Fitting a nanobody to an arginine-rich site on a nitroreductase

Arginine is an awkward partner for a binder. Its charged tip is well hydrated, and a protein that covers it has to replace the water it displaces. The site considered here, on a nitroreductase family protein from Actinomycetes, mixes several arginines and a lysine with aspartates and small uncharged residues, so it poses a problem of both charge and shape.

The target sequence is: MTADERAHARTGEPASPIAAEGAAKPADSSVPLHPLIAERWSPRALDPAVELTDEQFTALFEAARWAPSWGNTQPARYIAGRRGEDTFDRIHATLSRGNRGWTEPAAALAIGVARVVGDEGEPMPYGEYGLGLASQNLVLQAVAEGLVAHQMAGFDRDAARAEFAIPGDFEPMVAIAVGGYGSPAELPERLQAKEAAPRARKPLSELVFTDTWGKALF

The starting nanobody (VHH) is: QVQLVESGGGLVQAGGSLRLSCAASGSNVGDLVMGWYRQAPGKQRELVAAINPDGNTNYADSVKGRFTISRGNAKNTVYLQMNSLSVEDTAVYYCAADYADIDGDDPFLDDADYWGQGTQVTVSS

Backbone model:
């Protein structure tokens, strides 16, 4: 964002890079949300022509680095590579068959790994929570850069651990694809249906309580 | 690596019941989208029932109300309770599993990565 954009920005009117790309699946929210939150989703249609600059790539992990964590323990780790690099191919090989089938055009892939055991062998609580905070920052940063990101559970954690020599005090938990939004028409037909499906969430009354558990606040 | 082993197939009279089990190893069933497919002779394989980690279920129209999928986390096993069986239910039944999508909204198994060897169910009239 340029200094001019910041000087002229209005409260509640930030840029919306996904909507500008014509690929929006906005959240169905009862009140307005910041466009980064409202328009973030997990597309599979990726553009093979899109590459990340060094600055774009670095910023994803800077966003992750600046996530809060329990006691500033910073439990999140990433193994990452851009398309064309050996690490990208090695990460891609650990993905499930279903996820290998659409992720090849990604501009970057990463494995997110949480520290779950401390230096002296003690359990580290909130490691997985901290990885989640960092990974969602990474995803929102991608959206702010005009990119899309998709977090996947579908990868072989044991293969990733062996392939990248991930130590036992760390737990691989997520694979992340980052890229430019592509054409859904190039996906297999079944994935086109998933890509087109509306987004849904439980109502706020089931998620947010007051007074005692289960008493709906909204 | 996820491995799936089915059991509980066999011969049953029309109107009867049968319970299939699918024991998983290499991952917790609570972390997977799991389900049952069937394939009758000369037919394409079809999804029968699926259950996601959240416990939401999906059924083929042909079995809705008669079949129930459930999960036993303590035994790392998924079950298919099949009631009111007819000869049209005769098929090989396969357990299938895939990883849940982190941003997924529905259970979905049509591209499942892991499959059992199948168990025969034969319904006699």
């Amino acid at each position: 964002m340029t200094a001019d954009e910041r000087a002229h920005a209005r409260t509640g009117e930030p840029a919306s890079p996904i909507a500008a790309e014509g690929a929006a699946k906005p959240a169905d929210s009862s009140v307005p949300l910041h466009p980064l939150i409202a328009e973030r989703w997990s597309p599979r249609a990726l553009d093979p022509a899109v590459e990340l600059t060094d600055e774009q790539f670095t910023a994803l992990f800077e966003a992750a680095r600046w996530a809060p964590s329990w006691g500033n323990t910073q439990p999140a780790r990433y193994i990452a590579g851009r398309r064309g690099e050996d690490t990208f191919d090695r990460i891609h090989a650990t993905l499930s068959r279903g996820n290998r089938g659409w992720t090849e055009p990604a501009a970057a892939l990463a494995i997110g790994v949480a520290r779950v055991v401390g230096d002296e062998g003690e359990p580290m609580p909130y490691g997985e929570y901290g990885l989640g905070l960092a990974s969602q920052n990474l995803v929102l940063q991608a959206v702010a850069e005009g990119l899309v990101a998709h977090q996947m559970a579908g990868f072989d954690r044991d293969a990733a651990r062996a392939e990248f020599a991930i130590p036992g005090d760390f737990e691989p938990m997520v694979a992340i694809a980052v890229g430019g939004y592509g054409s859904p028409a190039e996906l297999p037909e079944r994935l086109q249906a998933k890509e087109a499906a509306p987004r849904a969430r439980k109502p706020l009354s089931e998620l947010v309580f007051t007074d005692t558990w289960g008493k709906a606040l909204f | 690596q996820v491995q799936l082993v089915e059991s509980g197939g066999g011969l049953v009279q029309a109107g009867g019941s049968l319970r299939l089990s699918c024991a998983a190893s290499g991952s917790n069933v609570g972390d997977l989208v799991m389900g049952w497919y069937r394939q009758a002779p000369g037919k394409q394989r079809e999804l029968v029932a699926a259950i996601n980690p959240d416990g939401n279920t999906n059924y083929a129209d042909s079995v809705k109300g008669r079949f129930t999928i459930s999960r036993g986390n303590a035994k790392n096993t998924v079950y298919l309770q099949m009631n009111s069986l007819s000869v049209e239910d005769t098929a090989v039944y396969y357990c299938a599993a895939d990883y849940a999508d982190i941003d997924g909204d529905d259970p979905f198994l049509d591209d499942a990565d892991y499959w059992g060897q199948g168990t025969q169910v034969t319904v006699s009239s």

All structures and effects below come from a structural model, so they are plausible predictions that no measurement has confirmed. Residues are numbered sequentially along each chain, without an antibody numbering scheme. Each mutant is compared with the parent, meaning the best design up to that point. At the start, the nanobody meets the target through its third binding loop, CDR3.

D105S replaces a CDR3 aspartate that lies loosely against target Pro198, Arg199, Ala200 and Arg201. The substitution is computed to be favorable, and this mutant becomes the parent. The serine only grazes Pro198 and makes no new bond, so the contacts leave the gain unexplained.

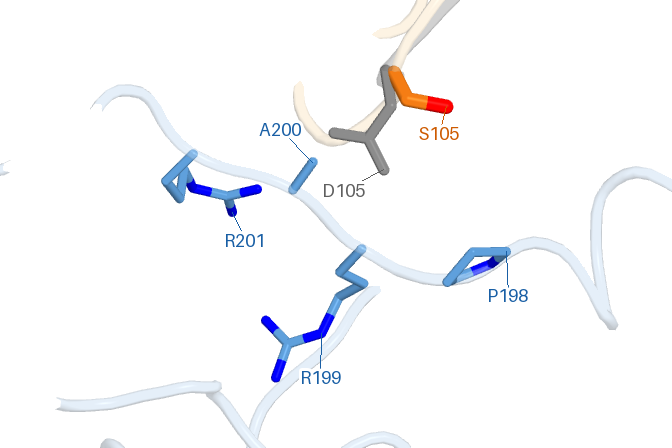
D105S beside target Pro198 to Arg201, with the old side chain in gray, the new one in orange and target residues in blue. Each close-up shows one of several predicted models, with close polar atoms joined by dashes; some don't hold up in repeat predictions, and the text doesn't count them.

Y99M puts a flexible methionine in place of the CDR3 tyrosine that rests on target Ser96, Ala153 and Gly154. It is computed to be strongly unfavorable, and the parent stays. The model cannot place this mutant reliably. Small residues leave the target backbone exposed, and a broad, rigid ring probably covers such a surface better than a thin chain does.

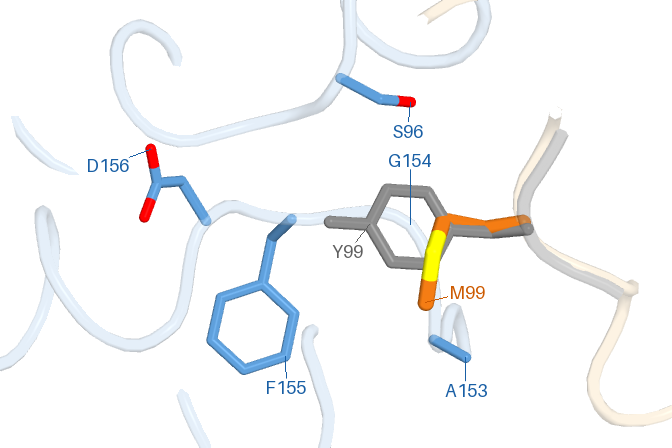
Y99M with target Ser96 and Ala153 to Asp156.

I102V+D103S+A112G shortens three CDR3 side chains. Ile102 lies against target Gln151, Met152 and Ala153. Asp103 forms salt bridges with target Arg40 and Arg201 and hydrogen bonds with Ser42, while the backbone of Ala112 bonds to target Arg97. Together the substitutions are computed to be highly unfavorable and are dropped. No dependable pose emerges. Losing the charge between two arginines is a plausible cause, but reduced packing or a looser backbone could also contribute.

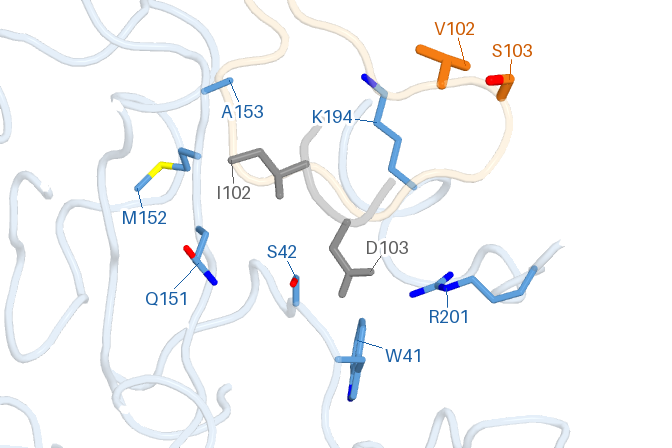
I102V and D103S laid onto the parent's pose, near target Ser42, Gln151 to Ala153 and Arg201.

Y114H changes a tyrosine at the end of CDR3 that just brushes target Ser96. The computed effect is neutral, so the tyrosine stays. Histidine finds no lasting contact. Next door, binder Asp113 settles against Ser96 and trades a hydrogen bond to the backbone of target Gly98 for one to that of Arg97, apparently an even exchange.

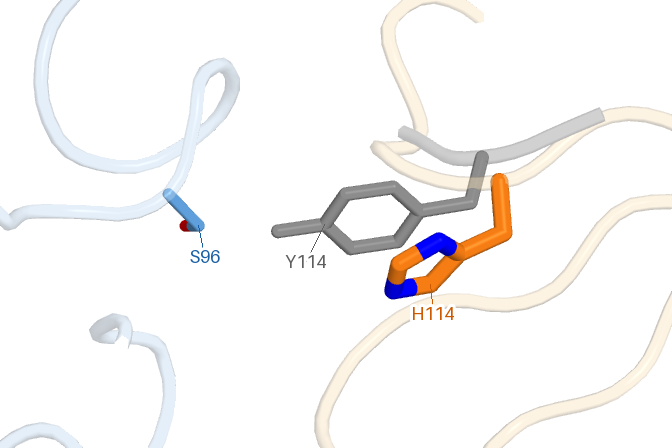
Y114H next to target Ser96.

F108Y adds a hydroxyl to a CDR3 phenylalanine that has no stable contact with the target. This is also computed to be neutral and is not kept. The tyrosine remains unengaged, but the pose shifts. Binder Ser27 gains hydrogen bonds to target Asp156 and the Arg157 backbone, while binder Asp101 and Ala112 lose theirs to His150 and Arg97. The gains and losses may cancel.

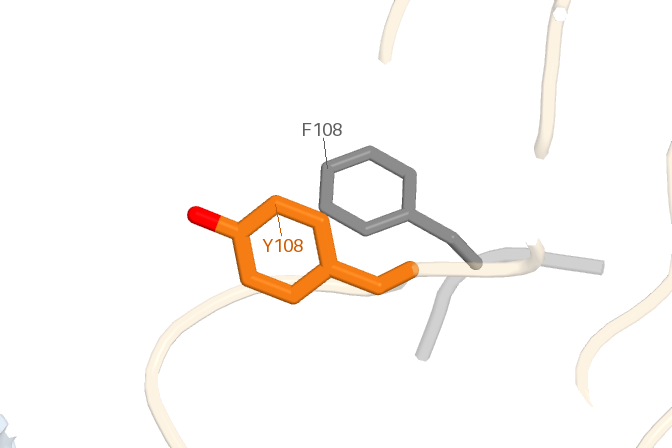
F108Y, with no target residue near enough to draw.

D101L+D103H+Y114L alters three CDR3 positions. Asp101 pairs with target Arg44 and hydrogen bonds to His150, Asp103 engages target Arg40, Ser42 and Arg201, and Tyr114 skims Ser96. The combination is computed to be very unfavorable, leaving the parent in place. The model finds no convincing arrangement for the complex. Removing two carboxylates from a cluster of arginines is the likeliest reason, although no single substitution can be blamed.

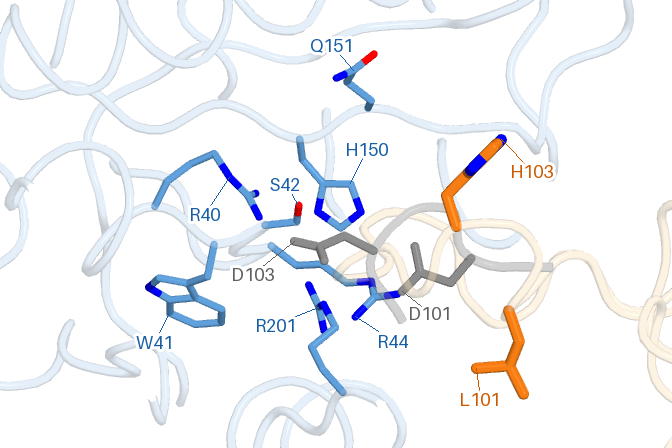
D101L and D103H laid onto the parent's pose, among target Arg40, Ser42, Arg44, His150 and Arg201.

D54G removes a CDR2 side chain that has no regular partner on the target. It is computed to make no real difference and is set aside. Glycine makes no steady contact either, which suggests that this position lies outside the interface.

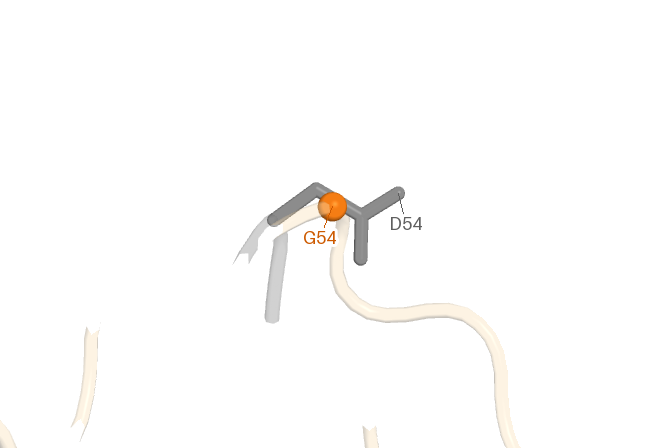
D54G, with no target residue within drawing range.

D111F swaps in an aromatic ring for a CDR3 aspartate that, in the parent, forms salt bridges with target Arg97 and Arg190 and leans on the latter. The result is computed to be neutral, and the aspartate is retained. Phenylalanine still lies against Arg190, but the salt bridges disappear, as does the backbone bond from binder Ala112 to Arg97. A ring can sit well against arginine, which may offset the loss.

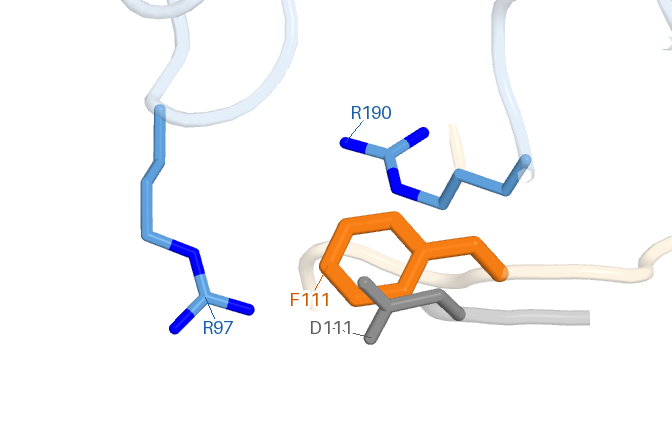
D111F with target Arg97 and Arg190.

N28Q+D31V+S105D changes two CDR1 residues that lack stable target contacts and restores aspartate at binder position 105, where serine grazes target Pro198. This mutant is computed to be favorable, and all three substitutions pass into the new parent. Gln28 hydrogen bonds to the backbone of target Phe155 and Arg157 and rests against Arg157, while binder Ser27 bonds to target Asp158. Val31 stays unengaged, and Asp105 only just reaches target Lys194. Glutamine's extra length may bring its amide within reach of the backbone, though that substitution is not tested alone.

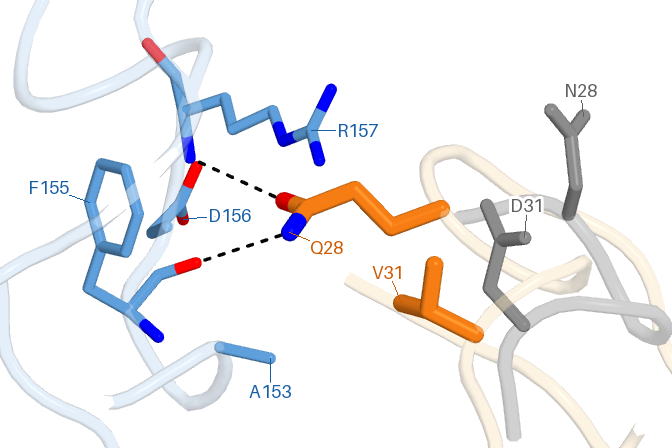
N28Q and D31V with target Ala153, Phe155, Asp156 and Arg157.

D98E lengthens a CDR3 aspartate that makes no persistent contact. The change is computed to be favorable and is carried forward. Glu98 forms a salt bridge with target Lys194. The charge is the same as before, so the benefit probably comes from the reach of one more methylene group.

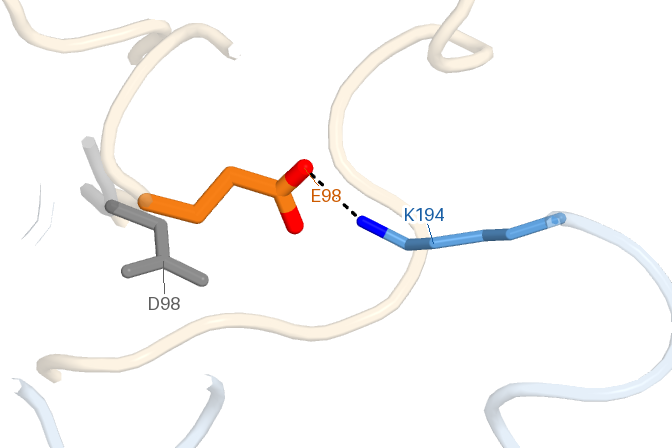
D98E with target Lys194.

D105S is now made in this newer parent, where Asp105 has no steady partner. Here it is computed to be neutral, so the aspartate remains. Serine brushes target Ala200 and the pose moves. Binder Asp103 gains a salt bridge to target Arg199 and binder Gln1 meets Asp156, but the hydrogen bonds from Ser27 and Gln28 are lost. The value of a substitution at the rim seems to depend on the rest of the sequence.

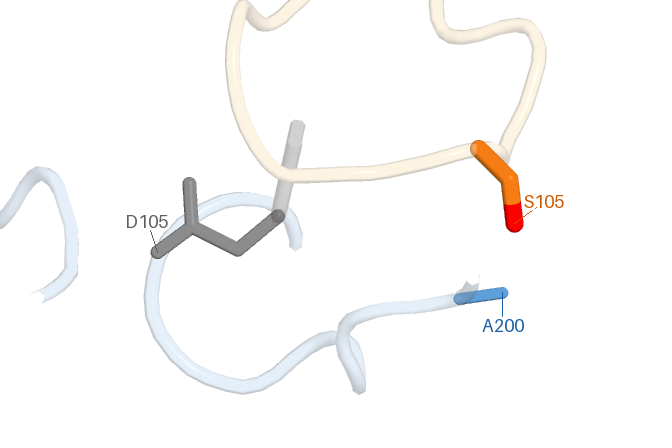
D105S near target Ala200, with the parent laid onto the mutant's pose.

Y99T puts a small, branched side chain in place of the ring that covers target Ser96, Ala153 and Gly154. The computed outcome is strongly unfavorable, and the parent is unchanged. Threonine still touches Ala153 and Gly154 but misses Ser96. The CDR1 hydrogen bonds vanish, and new packing by binder Phe108, Asp110 and Asp111 does not compensate. Threonine is probably too small to span the patch.

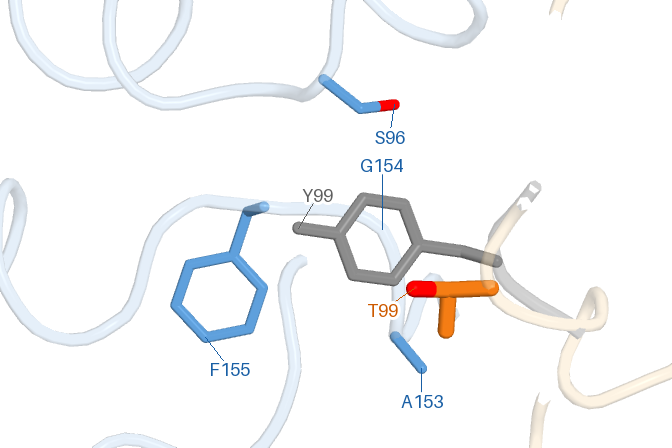
Y99T with target Ser96, Ala153, Gly154 and Phe155.

Y99D replaces the same tyrosine with a carboxylate. This too is computed to be highly unfavorable and is discarded. Aspartate keeps target Ala153 and Gly154 but loses Ser96, and binder Ser27, Gln28 and Asp111 each give up hydrogen bonding, although Asp113 gains some. Since uncharged replacements also fare badly, the missing ring is a likelier explanation than the added charge.

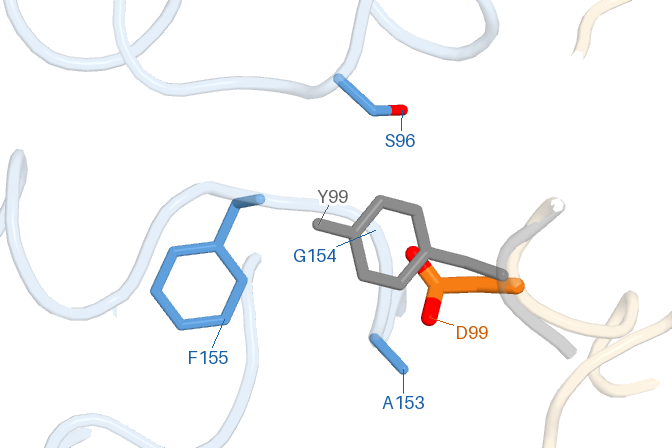
Y99D with target Ser96, Ala153, Gly154 and Phe155.

Q28D+I102V+D103T changes the glutamine bonded to the backbone of target Phe155 and Arg157, the isoleucine lying on Gln151 to Ala153, and the aspartate held by Arg40, Ser42 and Arg201. The set is computed to be very unfavorable and is not adopted. Asp28 forms a salt bridge with Arg157 but sits near the like charge of target Asp156. Val102 keeps the same neighbors, whereas Thr103 merely rests on Ser42, without salt bridges or hydrogen bonds. Binder Asp113 also loses its bridge to Arg97. The losses at position 103 look the most serious, but the effects cannot be separated.

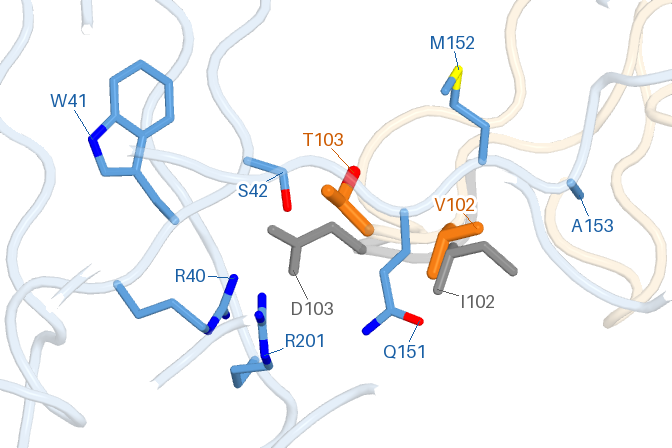
I102V and D103T with target Arg40, Ser42, Gln151 to Ala153 and Arg201.

The best design overall differs from the start by N28Q+D31V+D98E. It is computed to be far more favorable than the start, and its interface is predicted with moderate confidence.

Its sequence is: QVQLVESGGGLVQAGGSLRLSCAASGSQVGVLVMGWYRQAPGKQRELVAAINPDGNTNYADSVKGRFTISRGNAKNTVYLQMNSLSVEDTAVYYCAAEYADIDGDDPFLDDADYWGQGTQVTVSS

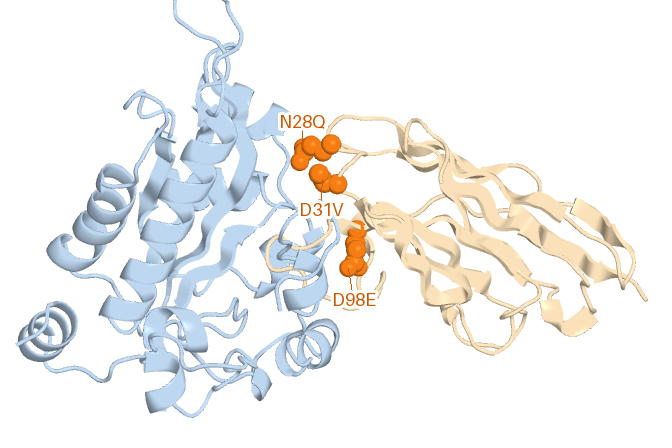
The final complex, with the target in pale blue, the binder in pale orange and the side chains of N28Q, D31V and D98E as orange spheres.

Against this target, the predictions favor an acidic CDR3 built around a tyrosine at position 99, whose ring covers target Ser96, Ala153 and Gly154, with hydrophobic Ile102 nearby. They favor carboxylates that reach positive partners on the target: Asp103 at Arg40 and Arg201, Asp101 at Arg44, Asp113 at Arg97 and the longer Glu98 at Lys194. Of these, only Glu98 is tested by a single substitution. In CDR1, a neutral glutamine at 28 appears to suit the target backbone around Phe155 and Arg157.

Binder positions 54, 108, 111 and 114 tolerate the single substitutions tried, and the preference at 105 depends on context. The predictions argue against replacing the ring at 99 with a small or flexible side chain, and against combinations that strip the carboxylates from positions 101 and 103.